# Minibinder against 2-amino-4-hydroxy-6-hydroxymethyldihydropteridine pyrophosphokinase

The target was 2-amino-4-hydroxy-6-hydroxymethyldihydropteridine pyrophosphokinase from Candidatus Omnitrophota.

Target sequence: MSIAYLGIGGNIGDRGASCEEAVSRLRSAEEIEVLRYSEFYLTEPVSGPPQEDYLNGVLKIKTGIFPEKLLSILKGIENDMGRRPAGRNHPRIIDIDILLYDSVVMRTDNLTIPHPRMHERYFVLRGLAEIAPDVVHPALGKTITELFKRLCSLSQASTI

Starting binder: SREEFRRLAREIAEIARRAGLDEYDVQQLIYTVEYLLDLGYELSREDLEAIVERYRKFKEAEAQ

In silico complex, binder last:
């Protein structure tokens, strides 16, 4: 059995319902147990028009499924939830990414673990810091907390 | 580059094997080199040695 961390995000529609549905489908899959999840964060929670909602959250799962098959299952969930609409309705688009899978580092044509951009994504690191602060990114050799602090430092410098 | 990757992959594999790591571990370390190169890191021999040592520490912690 392995521990994996998944990123869940969406950029259209009622993302709260889409994220809940994605978690429900994951819990229904055999050999996947959802152990924890972070709070889900909106990218622009304060200002602007009635939102361009980009909701982000992180899950910790326990699984007996190897990384490539896990990816296939996640893509199946994405496809089923974002199936091609027949009409004018915009599809609800949900992205489910593998962020970490134990201490595995791997790269195939379709899969890179750890996720190649996870250390650049504020809400991914914020969610991971909430549920897995001491987990080490196996390629970068830093804890989630260290990566999060570094990113916050860079964001502060860019703002200033 | 592909040539730089092949050179560094051979070097980290040699370091790992001398440290007693098996071929599964060697492949993990080669992937780590590729991952870091794709992010734009430059890797010296000292960096490769640190990567192998960090990996060994993780393996020891898992065995406990």
């Amino acid at each position: 059995m392995s521990i994996a961390y998944l990123g869940i995000g969406g950029n259209i529609g009622d993302r709260g319902a889409s994220c809940e549905e994605a978690v429900s489908r994951l819990r229904s899959a055999e050999e996947i147990e959802v152990l924890r999840y972070s709070e889900f964060y909106l990218t622009e929670p304060v200002s602007g028009p009635p939102q361009e909602d980009y909701l982000n959250g992180v899950l910790k799962i326990k699984t007996g499924i190897f990384p490539e098959k896990l990816l296939s299952i996640l893509k199946g969930i994405e496809n089923d939830m974002g199936r091609r609409p027949a009409g004018r309705n915009h599809p609800r688009i949900i992205d489910i990414d593998i962020l970490l899978y134990d201490s595995v580092v791997m790269r195939t044509d379709n899969l890179t673990i750890p996720h190649p951009r996870m250390h650049e994504r504020y809400f991914v690191l914020r969610g991971l810091a909430e549920i897995a602060p001491d987990v080490v990114h196996p390629a970068l050799g830093k804890t989630i907390t260290e990566l999060f602090k570094r990113l916050c430092s860079l964001s502060q410098a860019s703002t200033i | 580059s592909r040539e730089e990757f092949r050179r560094l992959a051979r070097e980290i594999a040699e370091i790992a094997r001398r440290a007693g790591l098996d071929e599964y571990d060697v492949q993990q370390l080669i992937y780590t080199v590729e991952y870091l190169l794709d992010l734009g890191y430059e890797l010296s021999r000292e960096d490769l040695e640190a990567i192998v040592e960090r990996y060994r520490k993780f393996k020891e912690a898992e065995a406990q």

All structures and binding outcomes here were predicted by computer, and none was measured.

## Helix 2 and the target's Val105 to Arg107 stretch

The first trial put asparagine in place of Gln28, a residue on the binder's helix 2 that hydrogen-bonded to the backbone of the target's Val105. The variant scored below the starting design, and the model could not place it confidently. Asparagine keeps the amide on a shorter side chain, so reach may have mattered.

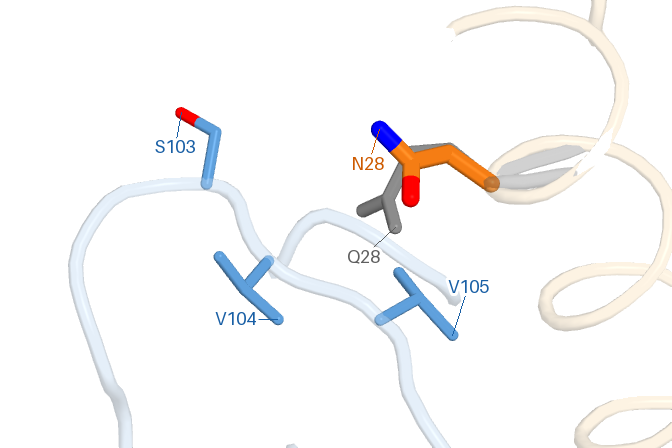
Asparagine in place of Gln28, laid onto the earlier pose near Ser103, Val104 and Val105, with the old side chain gray, the new one orange and target residues blue. These views use one predicted model apiece and draw its polar contacts as dashes; the description keeps to bonds found in a majority of the models.

Glycine in place of Asp38 removed a helix 2 salt bridge to the target's Arg107. The calculation disfavored this mutation and gave no reliable binding pose. Losing the charge pair was a likely cause, though glycine also tends to destabilize helices.

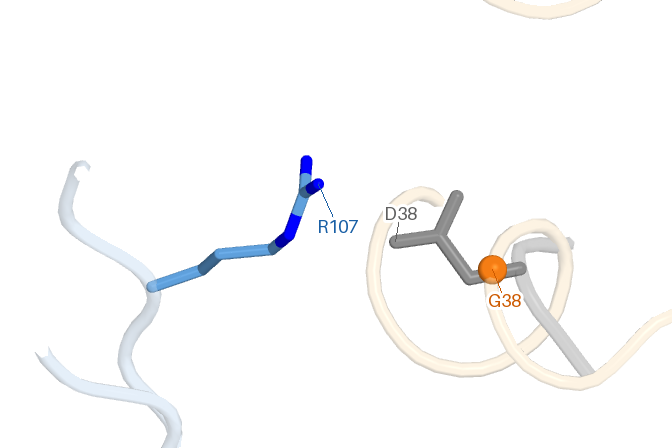
Glycine in place of Asp38, with the target's Arg107.

Next came asparagine in place of Tyr31, whose ring lay on helix 2 against the target's Val105, Met106 and Arg107. It scored above the starting design and became the working design. Asn31 still packed against Val105 and now hydrogen-bonded to its backbone. The binder's Tyr35 also reached Val105, while its Glu34 stopped packing against Arg107. An exposed stretch of backbone offers polar partners, which probably suited a small amide better than a bulky ring.

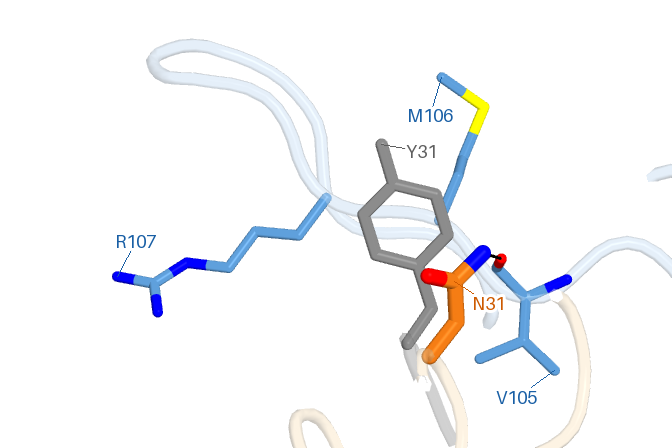
Asparagine in place of Tyr31, with the target's Val105, Met106 and Arg107.

## Helices 2 and 3 across the target's loops

On helix 3, the binder's Arg54 hydrogen-bonded to the backbone of the target's Ala139 and rested against Leu140 and Gly141. Asparagine in its place scored far below the working design. No dependable pose emerged, perhaps because the short amide could not bridge the distance to that loop.

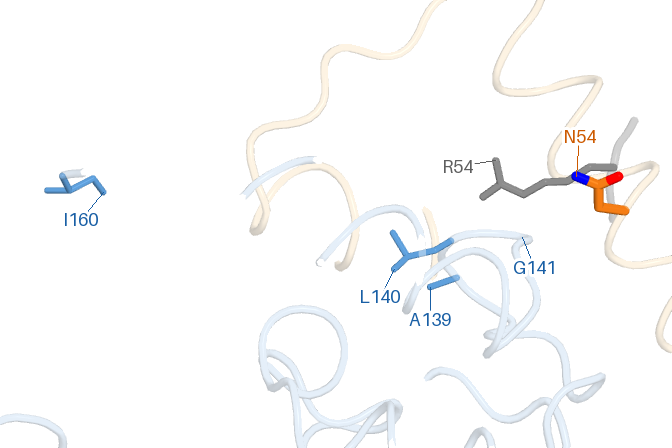
Asparagine in place of Arg54, with the target's Ala139, Leu140, Gly141 and Ile160.

Asparagine in place of Gln28 was tried again, now alongside Asn31, with the glutamine still bonded to the target's Val105 backbone. Once more the calculation disfavored it. This time Asn28 bonded to the backbone of both Ser103 and Val105, but the binder's Glu62 lost its hydrogen bond to Ser103. The shorter side chain may have required a less favorable fit, and its added bond brought no net benefit.

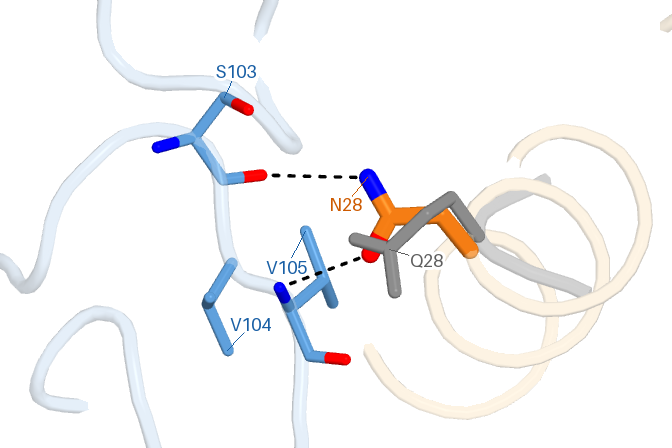
Asparagine in place of Gln28, with the target's Ser103, Val104 and Val105.

Threonine in place of Leu36 altered a helix 2 residue that touched the target's C-terminal Ile160. The variant scored far below the working design, and its position on the target was uncertain. That contact alone hardly explained so large a drop. Threonine is smaller, more polar and less suited to helices, so the binder's own packing may have suffered.

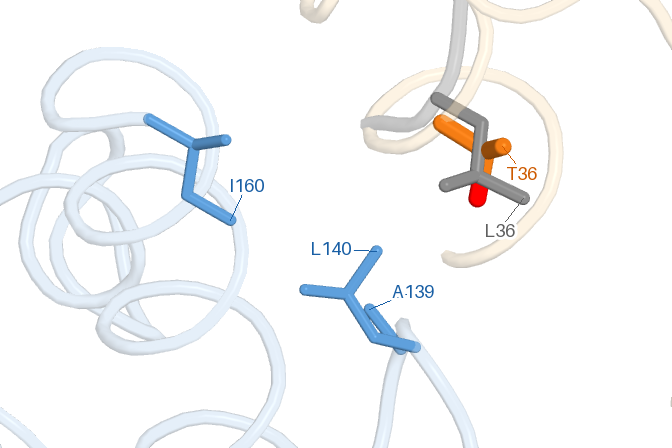
Threonine in place of Leu36, with the target's Ala139, Leu140 and Ile160.

The following trial used isoleucine in place of Tyr35. This helix 2 tyrosine sat among the target's Val105, Thr112, Pro114, His137 and Ala139, and hydrogen-bonded to the backbone of Pro114 and His115. The mutation was strongly disfavored, leaving no trustworthy pose. Isoleucine is hydrophobic but has neither the ring nor the hydroxyl, and probably could not fill the pocket or satisfy its polar groups.

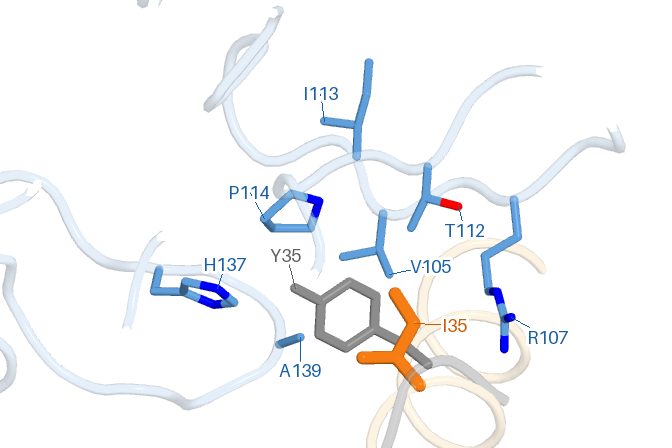
Isoleucine in place of Tyr35, with target residues including Val105, Thr112, Pro114, His137 and Ala139.

Tyrosine in place of Leu39 enlarged a helix 2 side chain that leaned on the target's His119. It scored below the working design, and the model settled on no clear arrangement. The longer, rigid side chain may have crowded a spot that accommodated leucine.

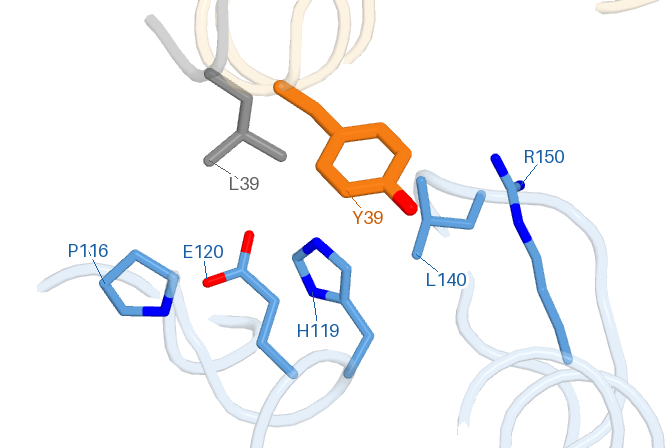
Tyrosine in place of Leu39, with the target's Pro116, His119, Glu120, Leu140 and Arg150.

Isoleucine in place of Phe58 changed the helix 3 residue that packed against the target's Val136. The calculation favored it, and it joined Asn31 in the working design. Ile58 kept the Val136 contact, so the contacts did not explain the gain. A compact aliphatic group may simply have fitted the valine more comfortably.

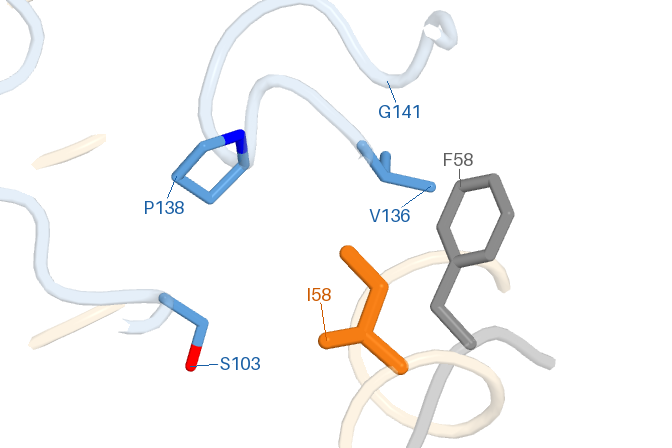
Isoleucine in place of Phe58, with the target's Ser103, Val136, Pro138 and Gly141.

In this working design, Arg54 bonded to the backbone of the target's Ala139 and Leu140 and lay along Leu140 and Gly141. With isoleucine in its place, the binder scored far lower and could not be positioned with confidence. A hydrocarbon side chain cannot donate hydrogen bonds, which likely left the loop without an anchor.

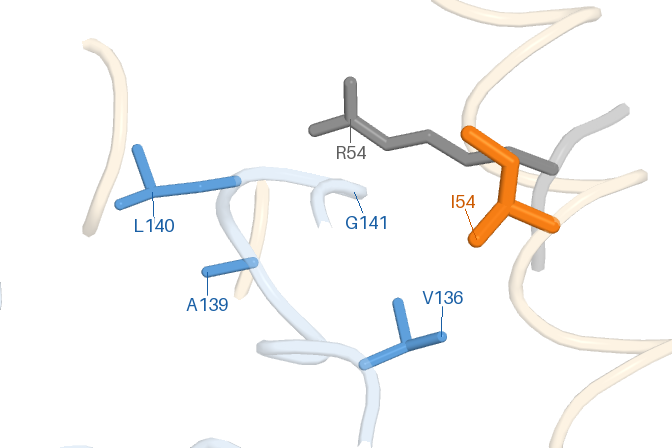
Isoleucine in place of Arg54, with the target's Val136, Ala139, Leu140 and Gly141.

Asparagine in place of Tyr35 returned to the pocket residue, which by then also touched the target's Pro116 and hydrogen-bonded to His137. This variant scored far below the working design and yielded no convincing pose. Neither a hydrophobic nor a small polar replacement had served, suggesting that the pocket called for tyrosine's combination of ring, length and hydroxyl.

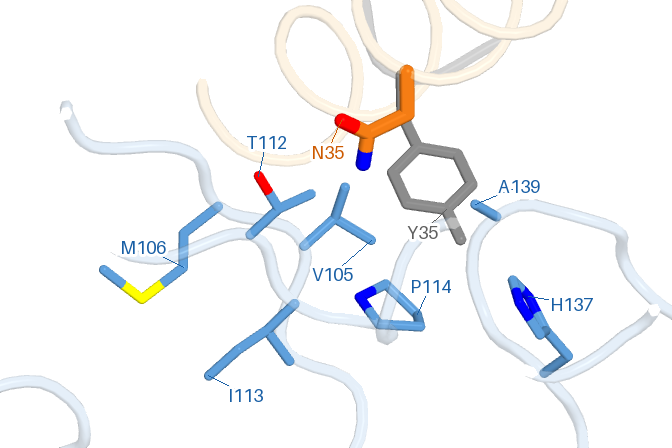
Asparagine in place of Tyr35, laid onto the earlier pose, with target residues including Val105, Thr112, Pro114, His137 and Ala139.

## Around the target's Arg107, Val105 and Gly141

Glutamine in place of Glu34 neutralized a helix 2 residue that only grazed the target's Arg107. The mutation was disfavored by the calculation. Gln34 made equally faint contact, so packing offered no explanation. Opposite charges attract without touching closely, and the acid may have helped in that way.

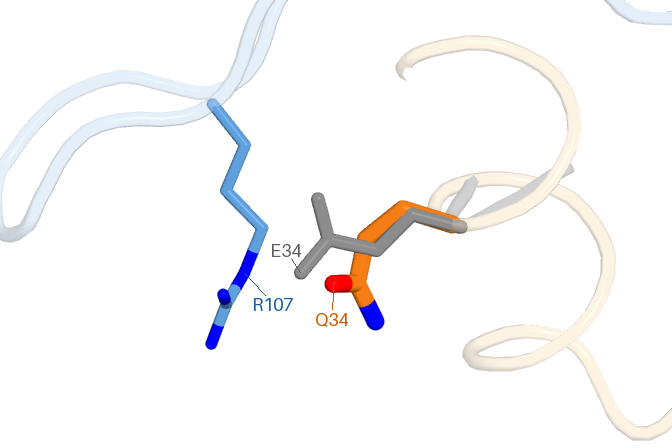
Glutamine in place of Glu34, with the target's Arg107.

Another trial set phenylalanine in place of Arg54, still bonded to the backbone of the target's Ala139 and Leu140. The result scored far below the working design. Phe54 packed against Val136 and Gly141 but formed no hydrogen bonds to the loop. Nonpolar bulk apparently could not make up for them.

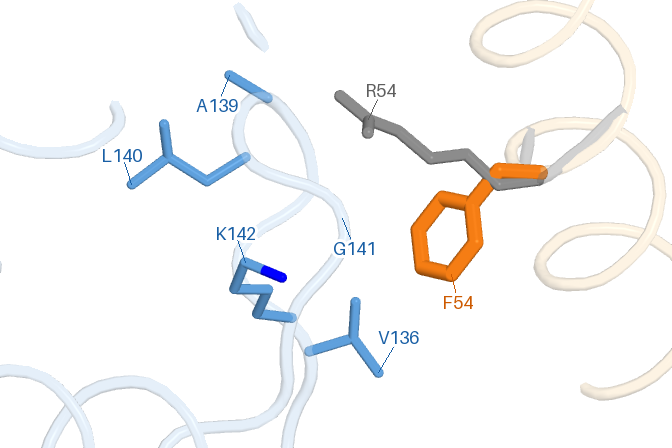
Phenylalanine in place of Arg54, with the target's Val136, Ala139, Leu140, Gly141 and Lys142.

Tyrosine in place of Asn31 restored the original residue where the amide had packed against the target's Val105 and bonded to its backbone. The calculation disfavored the reversal. The ring again covered Val105, Met106 and Arg107, and the binder's Glu34 regained its packing against Arg107. However, position 31 lost its backbone bond, and Arg54 lost its hold on the target's Leu140. Broader coverage seemed to be worth less than those interactions.

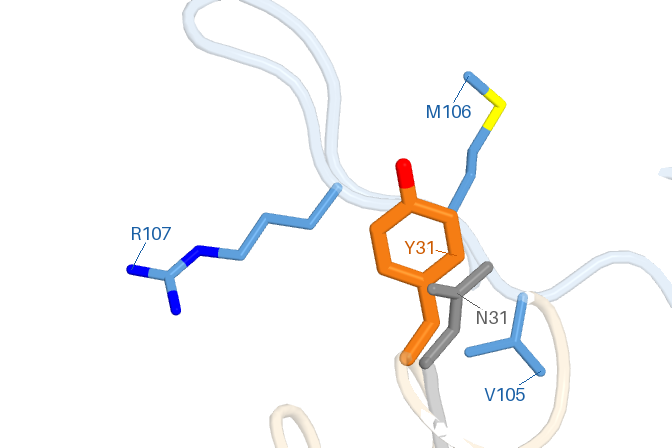
Tyrosine in place of Asn31, with the target's Val105, Met106 and Arg107.

Leucine in place of Arg54 put an aliphatic group where the arginine had bonded to the backbone of the target's Ala139 and Leu140. It too scored far below the working design. Leu54 touched only Gly141, and the binder's Tyr35 lost its Pro116 contact and its hydrogen bond to His137. This suggested that the arginine also helped keep helix 2 seated.

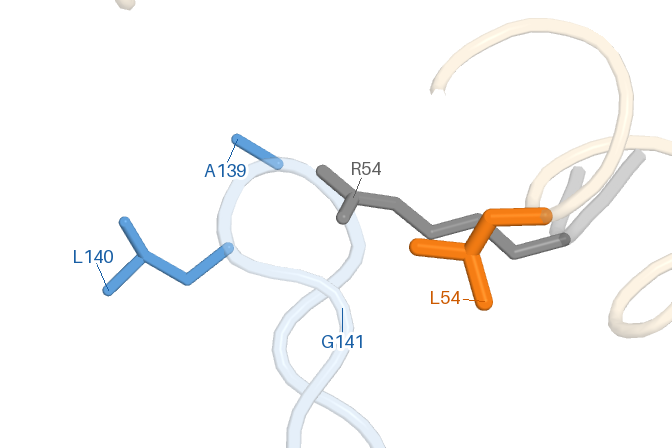
Leucine in place of Arg54, with the target's Ala139, Leu140 and Gly141.

Leucine was then tried in place of Asn31, the binder's small polar contact with the target's Val105. The working design scored above this variant. Leu31 kept the packing against Val105 but lacked the backbone hydrogen bond. Because leucine and asparagine are similar in size, the comparison pointed to that bond, more than small size alone, as asparagine's advantage.

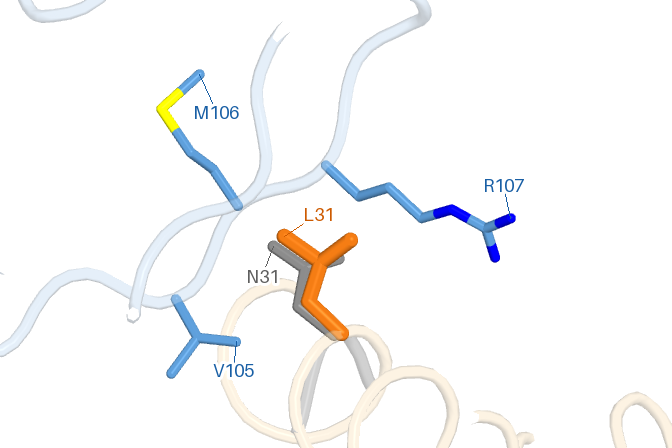
Leucine in place of Asn31, with the target's Val105, Met106 and Arg107.

## The binder's outer positions and helix 3

Phenylalanine in place of Leu21 changed a binder loop residue that had no lasting contact with the target. It scored above the working design and was kept. Phe21 also stayed clear of the target, so no interface contact accounted for the gain. Better packing within the binder was one possibility.

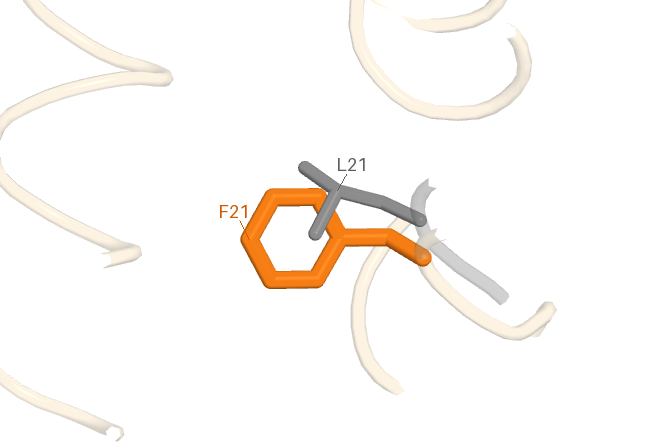
Phenylalanine in place of Leu21, with no target residue near enough to show.

Glutamate in place of Arg6 reversed a charge on helix 1, at a position with no consistent target contact. The calculation favored this mutation, and it entered the working design. Glu6 made no persistent contact either. It may have acted through overall charge, or by stabilizing the start of the helix, where acidic residues often sit well.

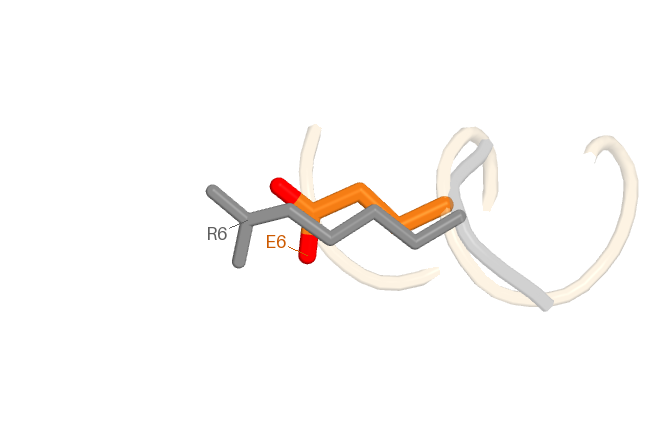
Glutamate in place of Arg6, with no target residue near enough to show.

Asparagine in place of Arg54 was retested in this background, where the arginine bonded to the target's Ala139 backbone and packed against Leu140 and Gly141. Again it scored far below the working design. Asn54 only brushed Val136, Pro138 and Gly141. The binder's Leu36 gained contact with Ala139, and its Leu39 with Pro116, but these did not compensate. Polarity without arginine's reach and charge appeared insufficient.

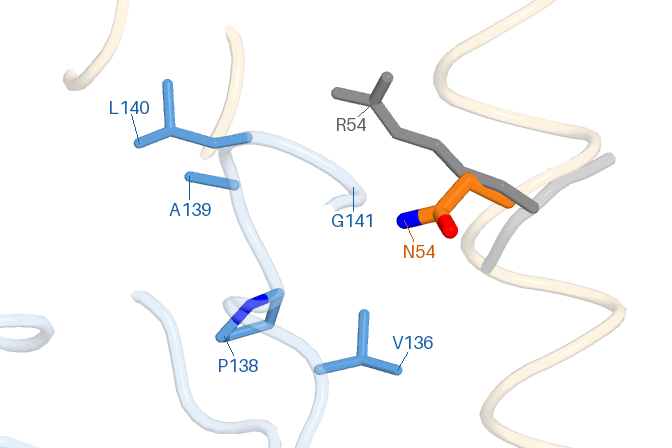
Asparagine in place of Arg54, with the target's Val136, Pro138, Ala139, Leu140 and Gly141.

## What the target wants from a binder

The best design carried Glu6, Phe21, Asn31 and Ile58. It scored far above the starting design and had a confidently predicted interface.

Final binder: SREEFERLAREIAEIARRAGFDEYDVQQLINTVEYLLDLGYELSREDLEAIVERYRKIKEAEAQ

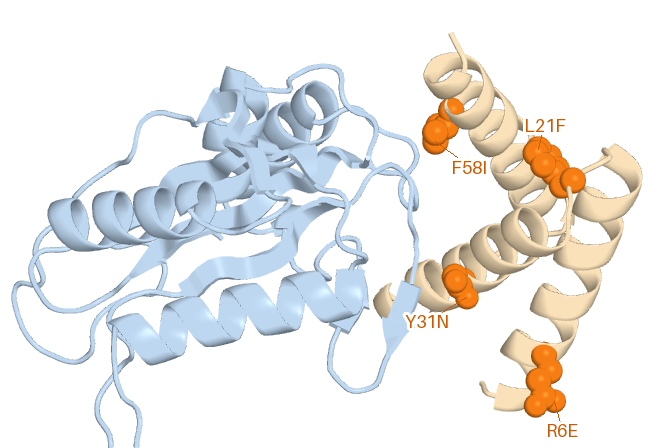
The final complex, with the target pale blue, the binder pale orange and the side chains that differ from the start as orange spheres.

The predictions favored two anchors above all. Tyr35 filled the pocket around the target's Pro114 and His137, combining ring packing with hydrogen bonds. Arg54 supplied a long, charged donor to the backbone at the target's Ala139. Every replacement tried at either position was strongly disfavored.

Along the target's Val105 backbone, the calculation favored amides of suitable length: glutamine at binder position 28 and asparagine at 31. It preferred acids at 34 and 38, both of which formed salt bridges with the target's Arg107 in the final model. Midsized aliphatic residues were favored at 36, at 39 against His119, and at 58 against Val136 and Pro138. The binder's Thr32, Tyr41 and Glu62 met Ala139, Leu140 and Ser103 respectively, but were never varied. Phe21 and Glu6 helped from outside the interface for reasons that remained unclear.

The predictions argued against trading backbone hydrogen bonds for hydrophobic packing, shortening Gln28, removing the acids near Arg107, putting threonine at 36, or placing the tested aromatic rings at 31, 39 or 58.